# Design review: an antibody Fv against a C2 domain-containing protein

The target was a C2 domain-containing protein from Bdelloidea: MSKEHGTLKVTIVEGRHLKDEDIVGKNDAYVEVYLDKDYKQRTKTIRNSNNPKWDEKFTFNLKRDHDDLHLHVYDDDTVGKDSIGSAKIDLRKHDFTKGAYDEWVKLPALLGLRSKGEIHVIIDHHT

The starting Fv, numbered sequentially along each chain, was: VH: QVQLVQSGAEVKKPGASVKVSCKGSGYTSTDYYIHWVRQAPGQRLEWIGEIDPKNGETKYNQKFKGRVTLTVDISASTAYMELSSLRSEDTAVYYCAREDLYKDDDIWGQGTLVTVSS VL: DVVMTQSPLSLPVTPGEPASISCRSSQSLLENYNYSSINWYLQKPGQSPQLLIYGDFVQFSGVPDRFSGSGSGTDFTLKISRVEAEDVGVYYCMQSVKLPYTFGQGTKVEIK

The predicted pose of the binder on its target:
């Protein structure tokens, strides 16, 4: 399934209810954002918050084989990074001629009645 | 390393009860659920219920609610599933599985065969 | 109860070829703004089930990249881009959005 080329503008606005893996303290959270694994971008780390506000904008060149926007949320600790959760947004399911995608996306847990938190994402496509 | 070790196979008569144990070790988190799932021969997996060890709260598949009781002995790190009024249809392998609330762990016990025959 | 229906129920494969397994729910599994719907498990002969995919698309840790999940609402798919001999067994989808949690019938994947 082909889609239009152009520029994808992604705003990682904020997170909420992020699961806290530490016994004490809160997450030091950041978000990796990518269309494919070779070209990842990331937010800065917001320390000591399970409800971080990033308000960071990213630009990607959209290619024919880019069907999904990937988010991966990490807790930035001293030994590296620990995954909090991930999300995948199917770009083909949104009509960008009608406006930007503007949603809270769920970070899936192993079981669907539970959640690892949500990320507020705005996506716009510019041809 | 997290492990779940279940009690051994059981043979029961119709009308009896069975209590299957599920002993955990290697836990790095105290926030988890224990789920019970069974699989009759040649049949799909079937969820029985879950228990939260911190407060003893349970949720049951209503198919089993009148006959199943889930419990936990926290000091022994052992969960139990007791199924009463056994029928031949209850012949299955019974699994326990741990759902960690913070880590994505897929930890299942080895299964316990319960055979109900007259 | 939500009924999960898998297709096909038997899937003979040749190593190196792609495979695709479909799972349909009897009712929508969408929750609020977005969803986290189904898991995919592999049960190899004589073993406990093992998780491959959760939340429709999230690869479980250590699962090879050849496994991928997609779908939403009522229609879900597990794809294996290149089947290997170790992939034989029975594949189950499971919904964990509505109680009781329910599994599909299973899809037996075997080398032909």
């Amino acid at each position: 399934m082909s889609k239009e080329h152009g520029t994808l503008k992604v705003t990682i606005v904020e997170g909420r209810h992020l699961k806290d893996e530490d016994i004490v303290g809160k997450n030091d959270a950041y978000v990796e954002v990518y269309l494919d694994k070779d070209y990842k971008q990331r937010t800065k780390t917001i320390r000591n918050s399970n409800n971080p506000k990033w308000d960071e904008k990213f630009t990607f060149n959209l290619k024919r084989d880019h069907d999904d926007l990937h988010l991966h949320v990490y807790d930035d600790d001293t030994v590296g990074k620990d995954s909090i959760g991930s999300a995948k947004i199917d770009l083909r399911k949104h009509d960008f001629t009608k406006g930007a995608y503007d949603e809270w996306v769920k970070l899936p847990a192993l079981l669907g009645l539970r959640s690892k938190g949500e990320i507020h994402v705005i996506i716009d496509h510019h041809t | 390393q997290v492990q779940l070790v279940q009690s051994g196979a059981e043979v029961k008569k119709p009308g009896a009860s069975v209590k299957v144990s599920c002993k955990g070790s290697g836990y790095t988190s105290t926030d988890y659920y224990i789920h019970w799932v069974r699989q009759a021969p040649g049949q799909r997996l079937e969820w029985i219920g879950e228990i939260d060890p911190k407060n003893g709260e349970t949720k049951y598949n209503q198919k089993f609610k009148g006959r199943v009781t889930l419990t936990v002995d926290i000091s022994a790190s052992t969960a139990y599933m007791e199924l009463s009024s056994l029928r031949s249809e209850d012949t299955a392998v019974y699994y326990c599985a741990r759902e960690d609330l913070y880590k994505d762990d897929d930890i299942w016990g080895q299964g316990t065969l319960v055979t109900v025959s007259s | 109860d939500v009924v999960m229906t898998q297709s096909p129920l038997s899937l003979p494969v040749t190593p190196g070829e792609p495979a695709s397994i479909s799972c349909r729910s009897s009712q929508s599994l969408l929750e609020n703004y977005n969803y986290s719907s189904i898991n995919w498990y592999l049960q190899k002969p004589g073993q406990s089930p093992q998780l491959l995919i959760y939340g429709d698309f999230v690869q479980f840790s250590g699962v090879p990249d050849r496994f991928s999940g997609s779908g939403s609402g009522t229609d879900f798919t597990l794809k294996i881009s290149r089947v290997e001999a170790e992939d034989v067994g029975v594949y189950y989808c499971m919904q964990s959005v509505k109680l009781p949690y329910t599994f599909g019938q299973g899809t037996k994947v075997e080398i032909k």

All structures and binding changes were computed, not measured.

## 1. Light-chain Leu99Val

Light-chain Leu99Val, in CDR-L3, left the binder about as sticky as before in the prediction, and the parent was kept. Leucine had rested against target Leu113, which the shorter valine only grazed. Contacts also rearranged along CDR-L1, so gains and losses may have balanced.

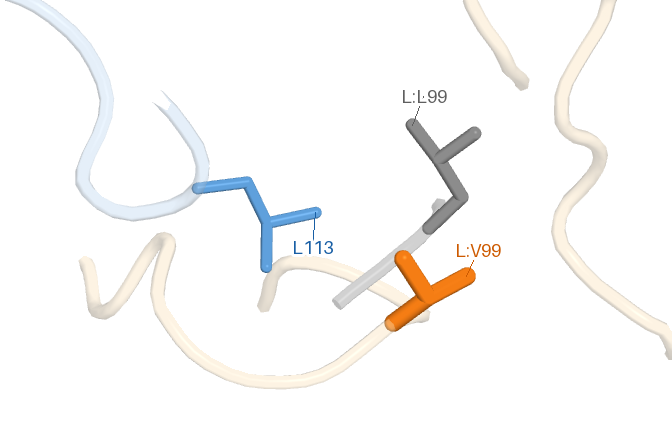
Light-chain Leu99Val beside target Leu113, with the old side chain gray, the new one orange and the target blue. Throughout, dashed lines are the polar contacts of just the one model drawn; the description keeps to bonds found in a majority of the models.

## 2. Light-chain Ser96Gly

Light-chain Ser96Gly, in CDR-L3, was predicted to make the Fv bind worse and was dropped. Serine had touched target Leu111, made backbone hydrogen bonds with Gly112 and Leu113, and bonded its hydroxyl to the Gly112 backbone. The variant could not be placed reliably, perhaps because glycine lacked that fit and loosened the loop.

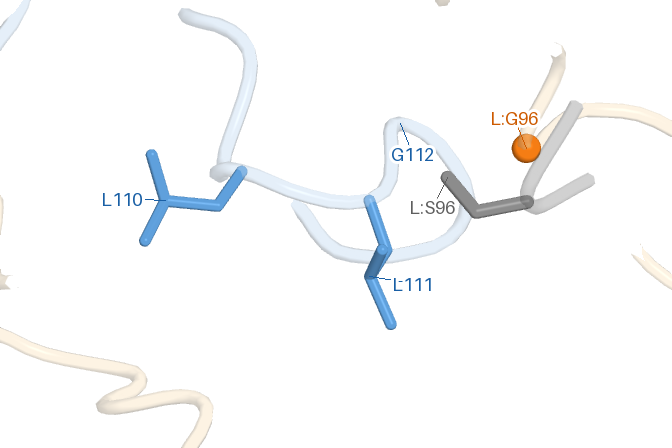
Light-chain Ser96Gly with target Leu110, Leu111 and Gly112.

## 3. Heavy-chain Glu99Gly

The computed effect of heavy-chain Glu99Gly, in CDR-H3, was strongly unfavorable, and the parent stood. Glutamate had lain against target Leu111 and formed a salt bridge with Arg114. No dependable pose emerged with glycine, which probably removed both a charge partner and a packing surface.

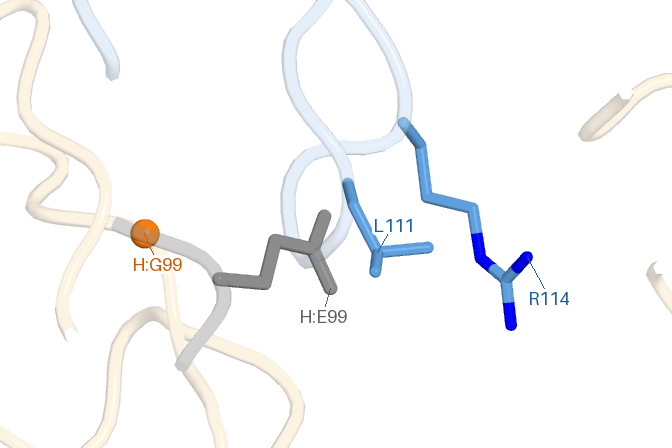
Heavy-chain Glu99Gly with target Leu111 and Arg114.

## 4. Light-chain Asn39Phe

Light-chain Asn39Phe, in CDR-L1, rendered the modelled binder less sticky and was set aside. Asparagine had hydrogen-bonded to the backbone of target Leu110. Phenylalanine could not supply that bond and may have crowded the site, though its pose was uncertain.

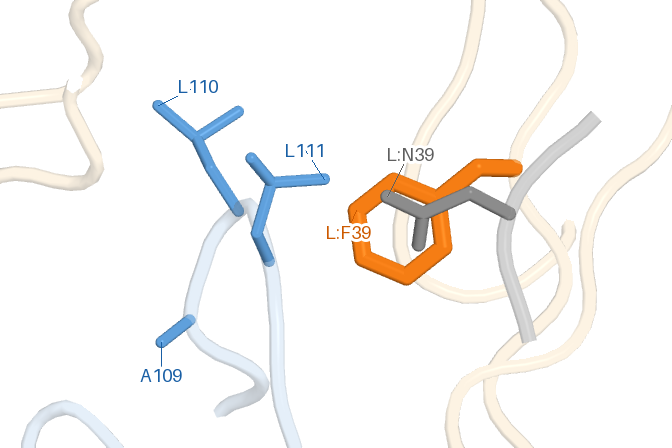
Light-chain Asn39Phe with target Ala109, Leu110 and Leu111.

## 5. Heavy-chain Asp105Ile

Heavy-chain Asp105Ile, in CDR-H3, made predicted binding far worse and was discarded. Aspartate had only brushed target Leu110, and the variant had no reliable placement. The contacts did not explain so large a loss; a role in shaping the binder's loop was one possibility.

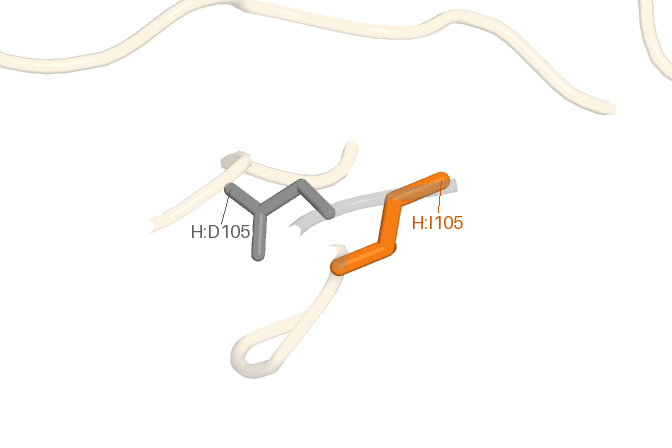
Heavy-chain Asp105Ile, with no target residue near enough to draw.

## 6. Heavy-chain Glu50Thr

Heavy-chain Glu50Thr, in CDR-H2, had an unfavorable effect on computed binding and was not kept. Glutamate had provided a second salt bridge to target Arg114. The variant's pose was unresolved, but short, neutral threonine presumably could not replace that pairing.

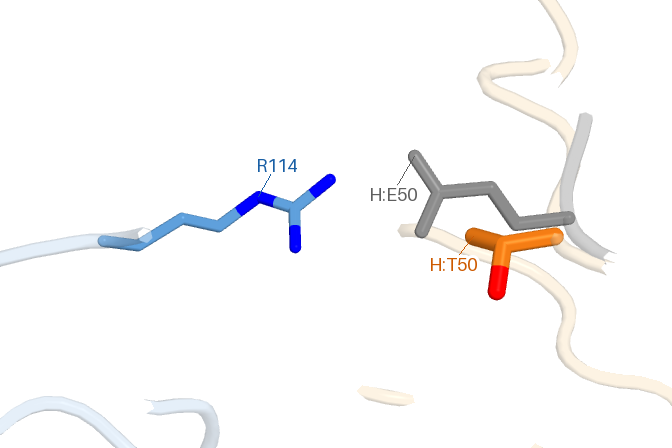
Heavy-chain Glu50Thr near target Arg114, with the variant laid onto the parent's pose.

## 7. Heavy-chain Lys103Pro

Heavy-chain Lys103Pro, in CDR-H3, left the binder far less sticky in the model, so the parent remained. Lysine had made only marginal contact with target Leu110, too little to explain the result. The variant lacked a trustworthy pose, and proline may have restricted the backbone to an unsuitable shape.

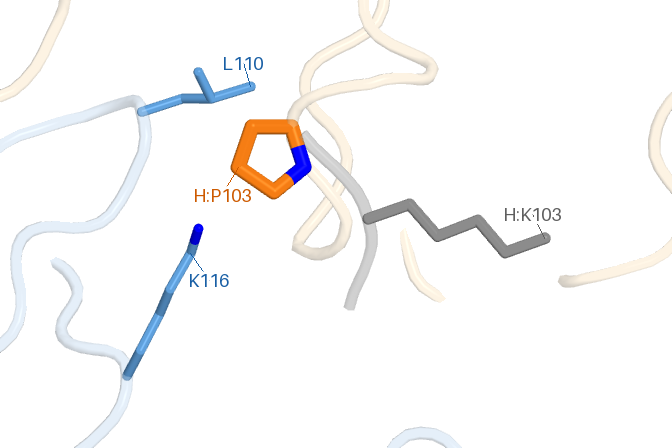
Heavy-chain Lys103Pro near target Leu110 and Lys116, with the variant laid onto the parent's pose.

## 8. Light-chain Tyr101Glu

With light-chain Tyr101Glu, in CDR-L3, the Fv was expected to bind worse, and the replacement was dropped. The ring had covered target Leu111 and Leu113. Glutamate gave no convincing pose, plausibly because a charged group suited those hydrophobic side chains poorly.

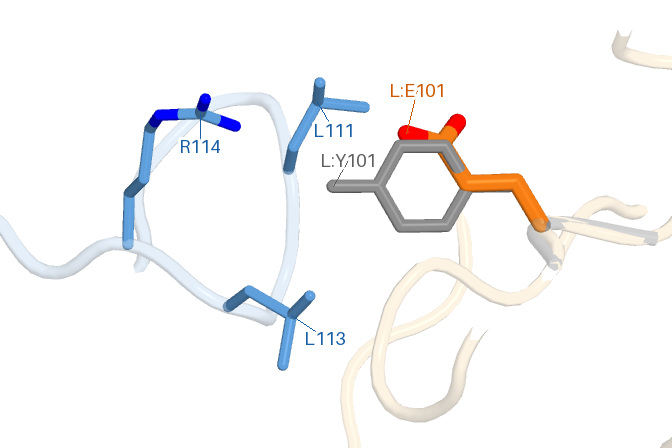
Light-chain Tyr101Glu near target Leu111, Leu113 and Arg114, with the variant laid onto the parent's pose.

## 9. Light-chain Ser36Tyr

The predicted effect of light-chain Ser36Tyr, in CDR-L1, was roughly null, leaving the parent in place. Serine had touched target Pro108, whereas tyrosine found no lasting partner and the pose shifted. Light-chain Asn34 and Tyr54 lost hydrogen bonds to target Lys106 and Lys116, respectively. New packing by light-chain Tyr33 on target Lys106 and light-chain Leu51 on target Leu110 may have compensated.

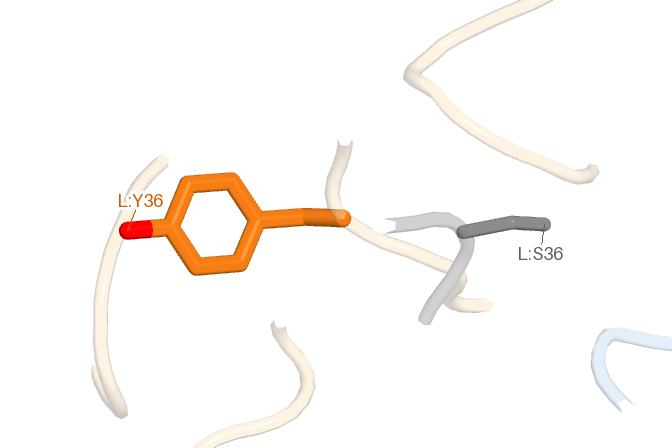
Light-chain Ser36Tyr, with the old binder laid onto the new pose and no target residue near enough to draw.

## 10. Light-chain Phe57Trp

Light-chain Phe57Trp, in CDR-L2, rendered the binder stickier in the prediction, and this variant became the parent. Phenylalanine had lain against target strand residues Ala87 and Lys88; tryptophan kept both and reached Ser86. Broader coverage by the larger ring probably outweighed the loss of the hydrogen bond from light-chain Asn34 to the target Lys106 backbone.

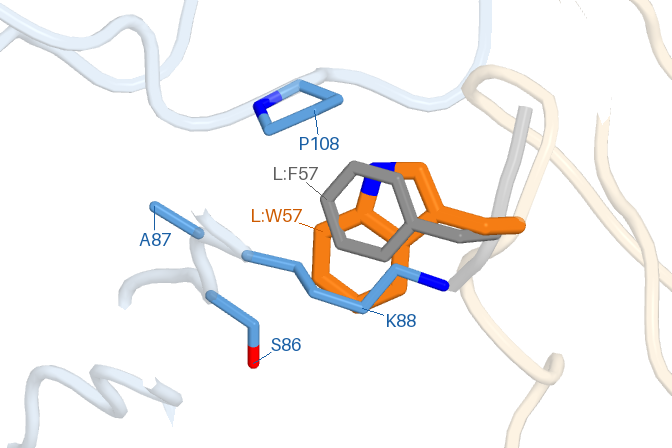
Light-chain Phe57Trp with target Ser86, Ala87, Lys88 and Pro108.

## 11. Light-chain Ser96Tyr

Light-chain Ser96Tyr made the modelled Fv bind far worse and was rejected. Serine's hydrogen bonds to target Gly112 and Leu113 gave way to an uncertain pose, and the ring probably had no room between the closely paired backbones. Together with step 2, this suggested a need for a small, hydrogen-bonding side chain.

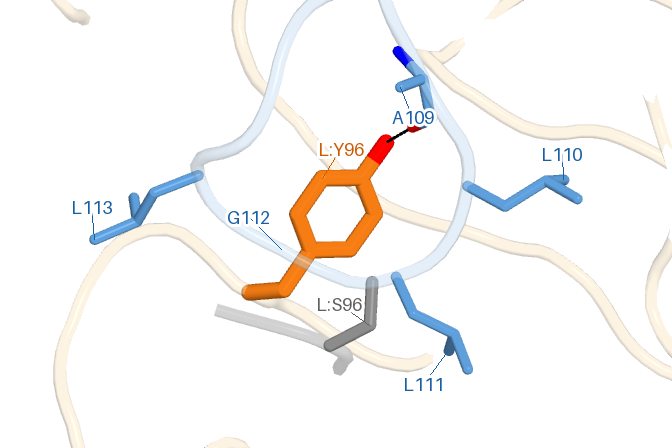
Light-chain Ser96Tyr with target Ala109 through Leu113.

## 12. Heavy-chain Asp104Asn

Heavy-chain Asp104Asn, in CDR-H3, had a favorable predicted effect and was carried forward alongside light-chain Trp57. Aspartate had formed a salt bridge with target Lys116; asparagine instead nestled against Ala109, Leu110 and Lys116. Heavy-chain Tyr102 gained a backbone hydrogen bond to target Lys116 and heavy-chain Asp31 a salt bridge with target Lys19, while light-chain Phe60 lost contact with target Leu110. A neutral amide may have been easier to bury beside this largely nonpolar stretch.

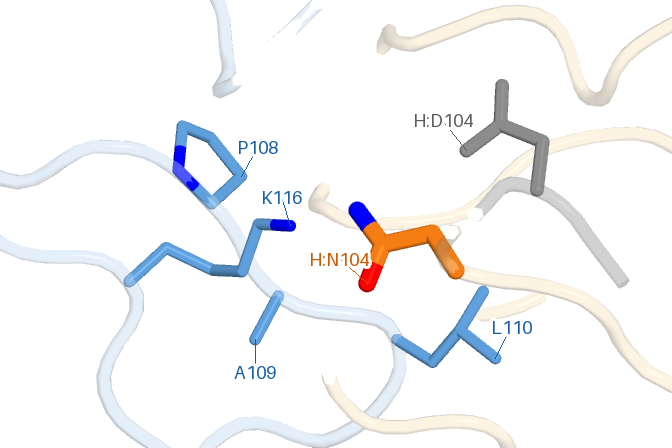
Heavy-chain Asp104Asn with target Pro108, Ala109, Leu110 and Lys116.

## 13. Heavy-chain Tyr102Glu

Heavy-chain Tyr102Glu, in CDR-H3, was computed to leave the binder much less sticky and was not retained. Tyrosine had spanned target Lys19, Asp20 and Glu21, with its backbone bonded to Lys116. Glutamate merely skimmed Glu21. Lost packing and repulsion from the acidic loop likely outweighed the gains elsewhere, which included a hydrogen bond from heavy-chain Asn104 to target Lys116.

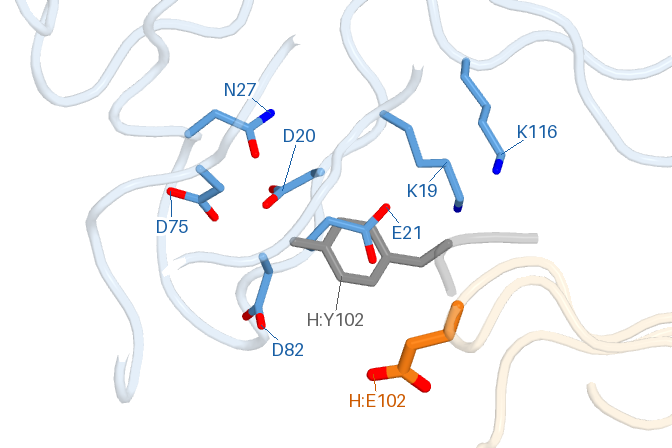
Heavy-chain Tyr102Glu with target residues including Lys19, Asp20, Glu21 and Lys116.

## 14. Heavy-chain Asp52Tyr

With heavy-chain Asp52Tyr, in CDR-H2, the Fv was predicted to bind much as before, and the parent was unchanged. Neither side chain held a consistent target contact, which probably accounted for the tolerance.

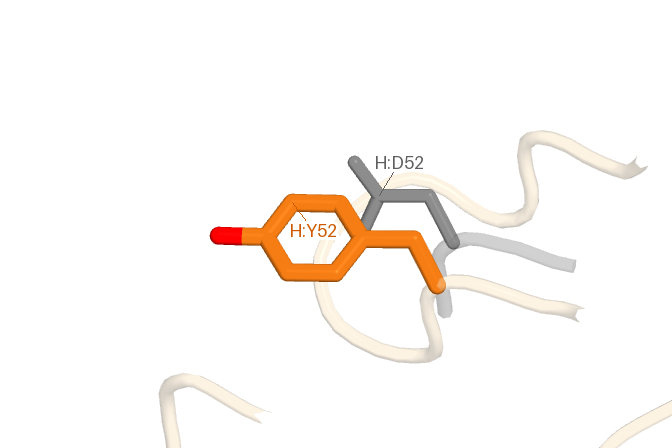
Heavy-chain Asp52Tyr, with no target residue near enough to draw.

## 15. Light-chain Ser37Asn

The modelled effect of light-chain Ser37Asn, in CDR-L1, was strongly unfavorable, and it was dropped. Serine had hydrogen-bonded to the target Gly112 backbone; asparagine leaned on Gly112 and bonded to the Ala109 backbone instead. Heavy-chain His35 gained contact with target Leu111, but heavy-chain Lys59 came close to the like-charged target Arg114. The redirected bond and repulsion may have contributed, though the contacts did not fully explain the size of the loss.

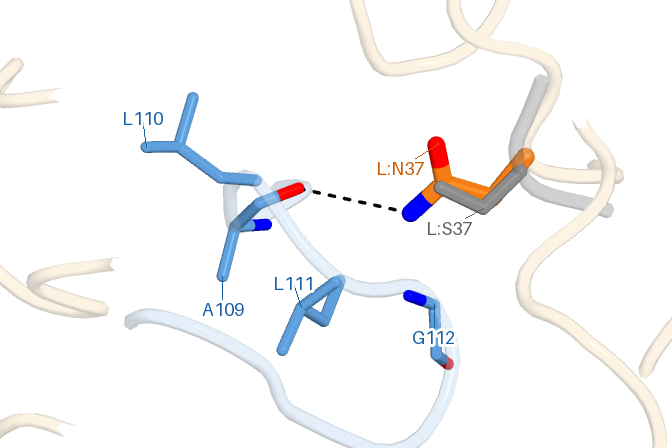
Light-chain Ser37Asn with target Ala109 through Gly112.

## 16. Heavy-chain Tyr33Pro

Heavy-chain Tyr33Pro, in CDR-H1, rendered the binder far less sticky in the prediction, and the parent was kept. Tyrosine had rested against target Arg114. The variant could not be positioned with confidence; proline removed the aromatic surface and may also have distorted the backbone.

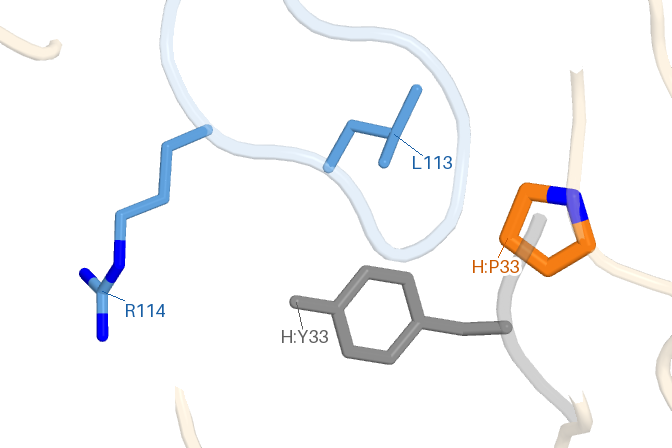
Heavy-chain Tyr33Pro with target Leu113 and Arg114.

## The resulting design and what the predictions favored

The best design combined light-chain Phe57Trp with heavy-chain Asp104Asn: VH: QVQLVQSGAEVKKPGASVKVSCKGSGYTSTDYYIHWVRQAPGQRLEWIGEIDPKNGETKYNQKFKGRVTLTVDISASTAYMELSSLRSEDTAVYYCAREDLYKNDDIWGQGTLVTVSS VL: DVVMTQSPLSLPVTPGEPASISCRSSQSLLENYNYSSINWYLQKPGQSPQLLIYGDWVQFSGVPDRFSGSGSGTDFTLKISRVEAEDVGVYYCMQSVKLPYTFGQGTKVEIK

It was predicted to bind far better than the start, with moderate confidence in its interface.

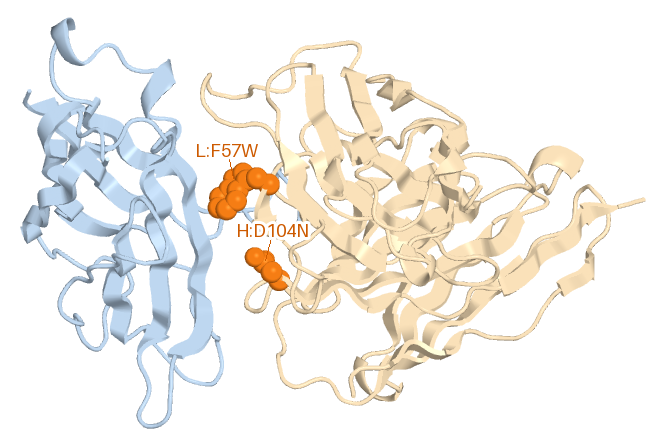
The final complex, with the target pale blue, the binder pale orange and the replaced side chains as orange spheres.

The predictions favored a close fit around the target loop from Pro108 to Lys116. Small polar side chains at light-chain Ser37, Asn39 and Ser96 hydrogen-bonded to its backbone, while aromatic light-chain Tyr101 covered target Leu111 and Leu113. Target Arg114 was best served by two acids, heavy-chain Glu50 and Glu99, and the ring of heavy-chain Tyr33.

Around that core, the model preferred a large aromatic at light-chain 57 against the target's Ser86 to Lys88 strand, a neutral amide at heavy-chain 104, and tyrosine at heavy-chain 102 across target Lys19 to Glu21. The replacements tried at light-chain 36 and 99 and heavy-chain 52 made little difference.

The predictions argued against resizing the small backbone-binding residues, removing either acid from around target Arg114, or exchanging packing tyrosines for glutamate. They also disfavored proline at heavy-chain 33 or 103 and isoleucine at heavy-chain 105, even though the latter two positions had scarcely touched the target.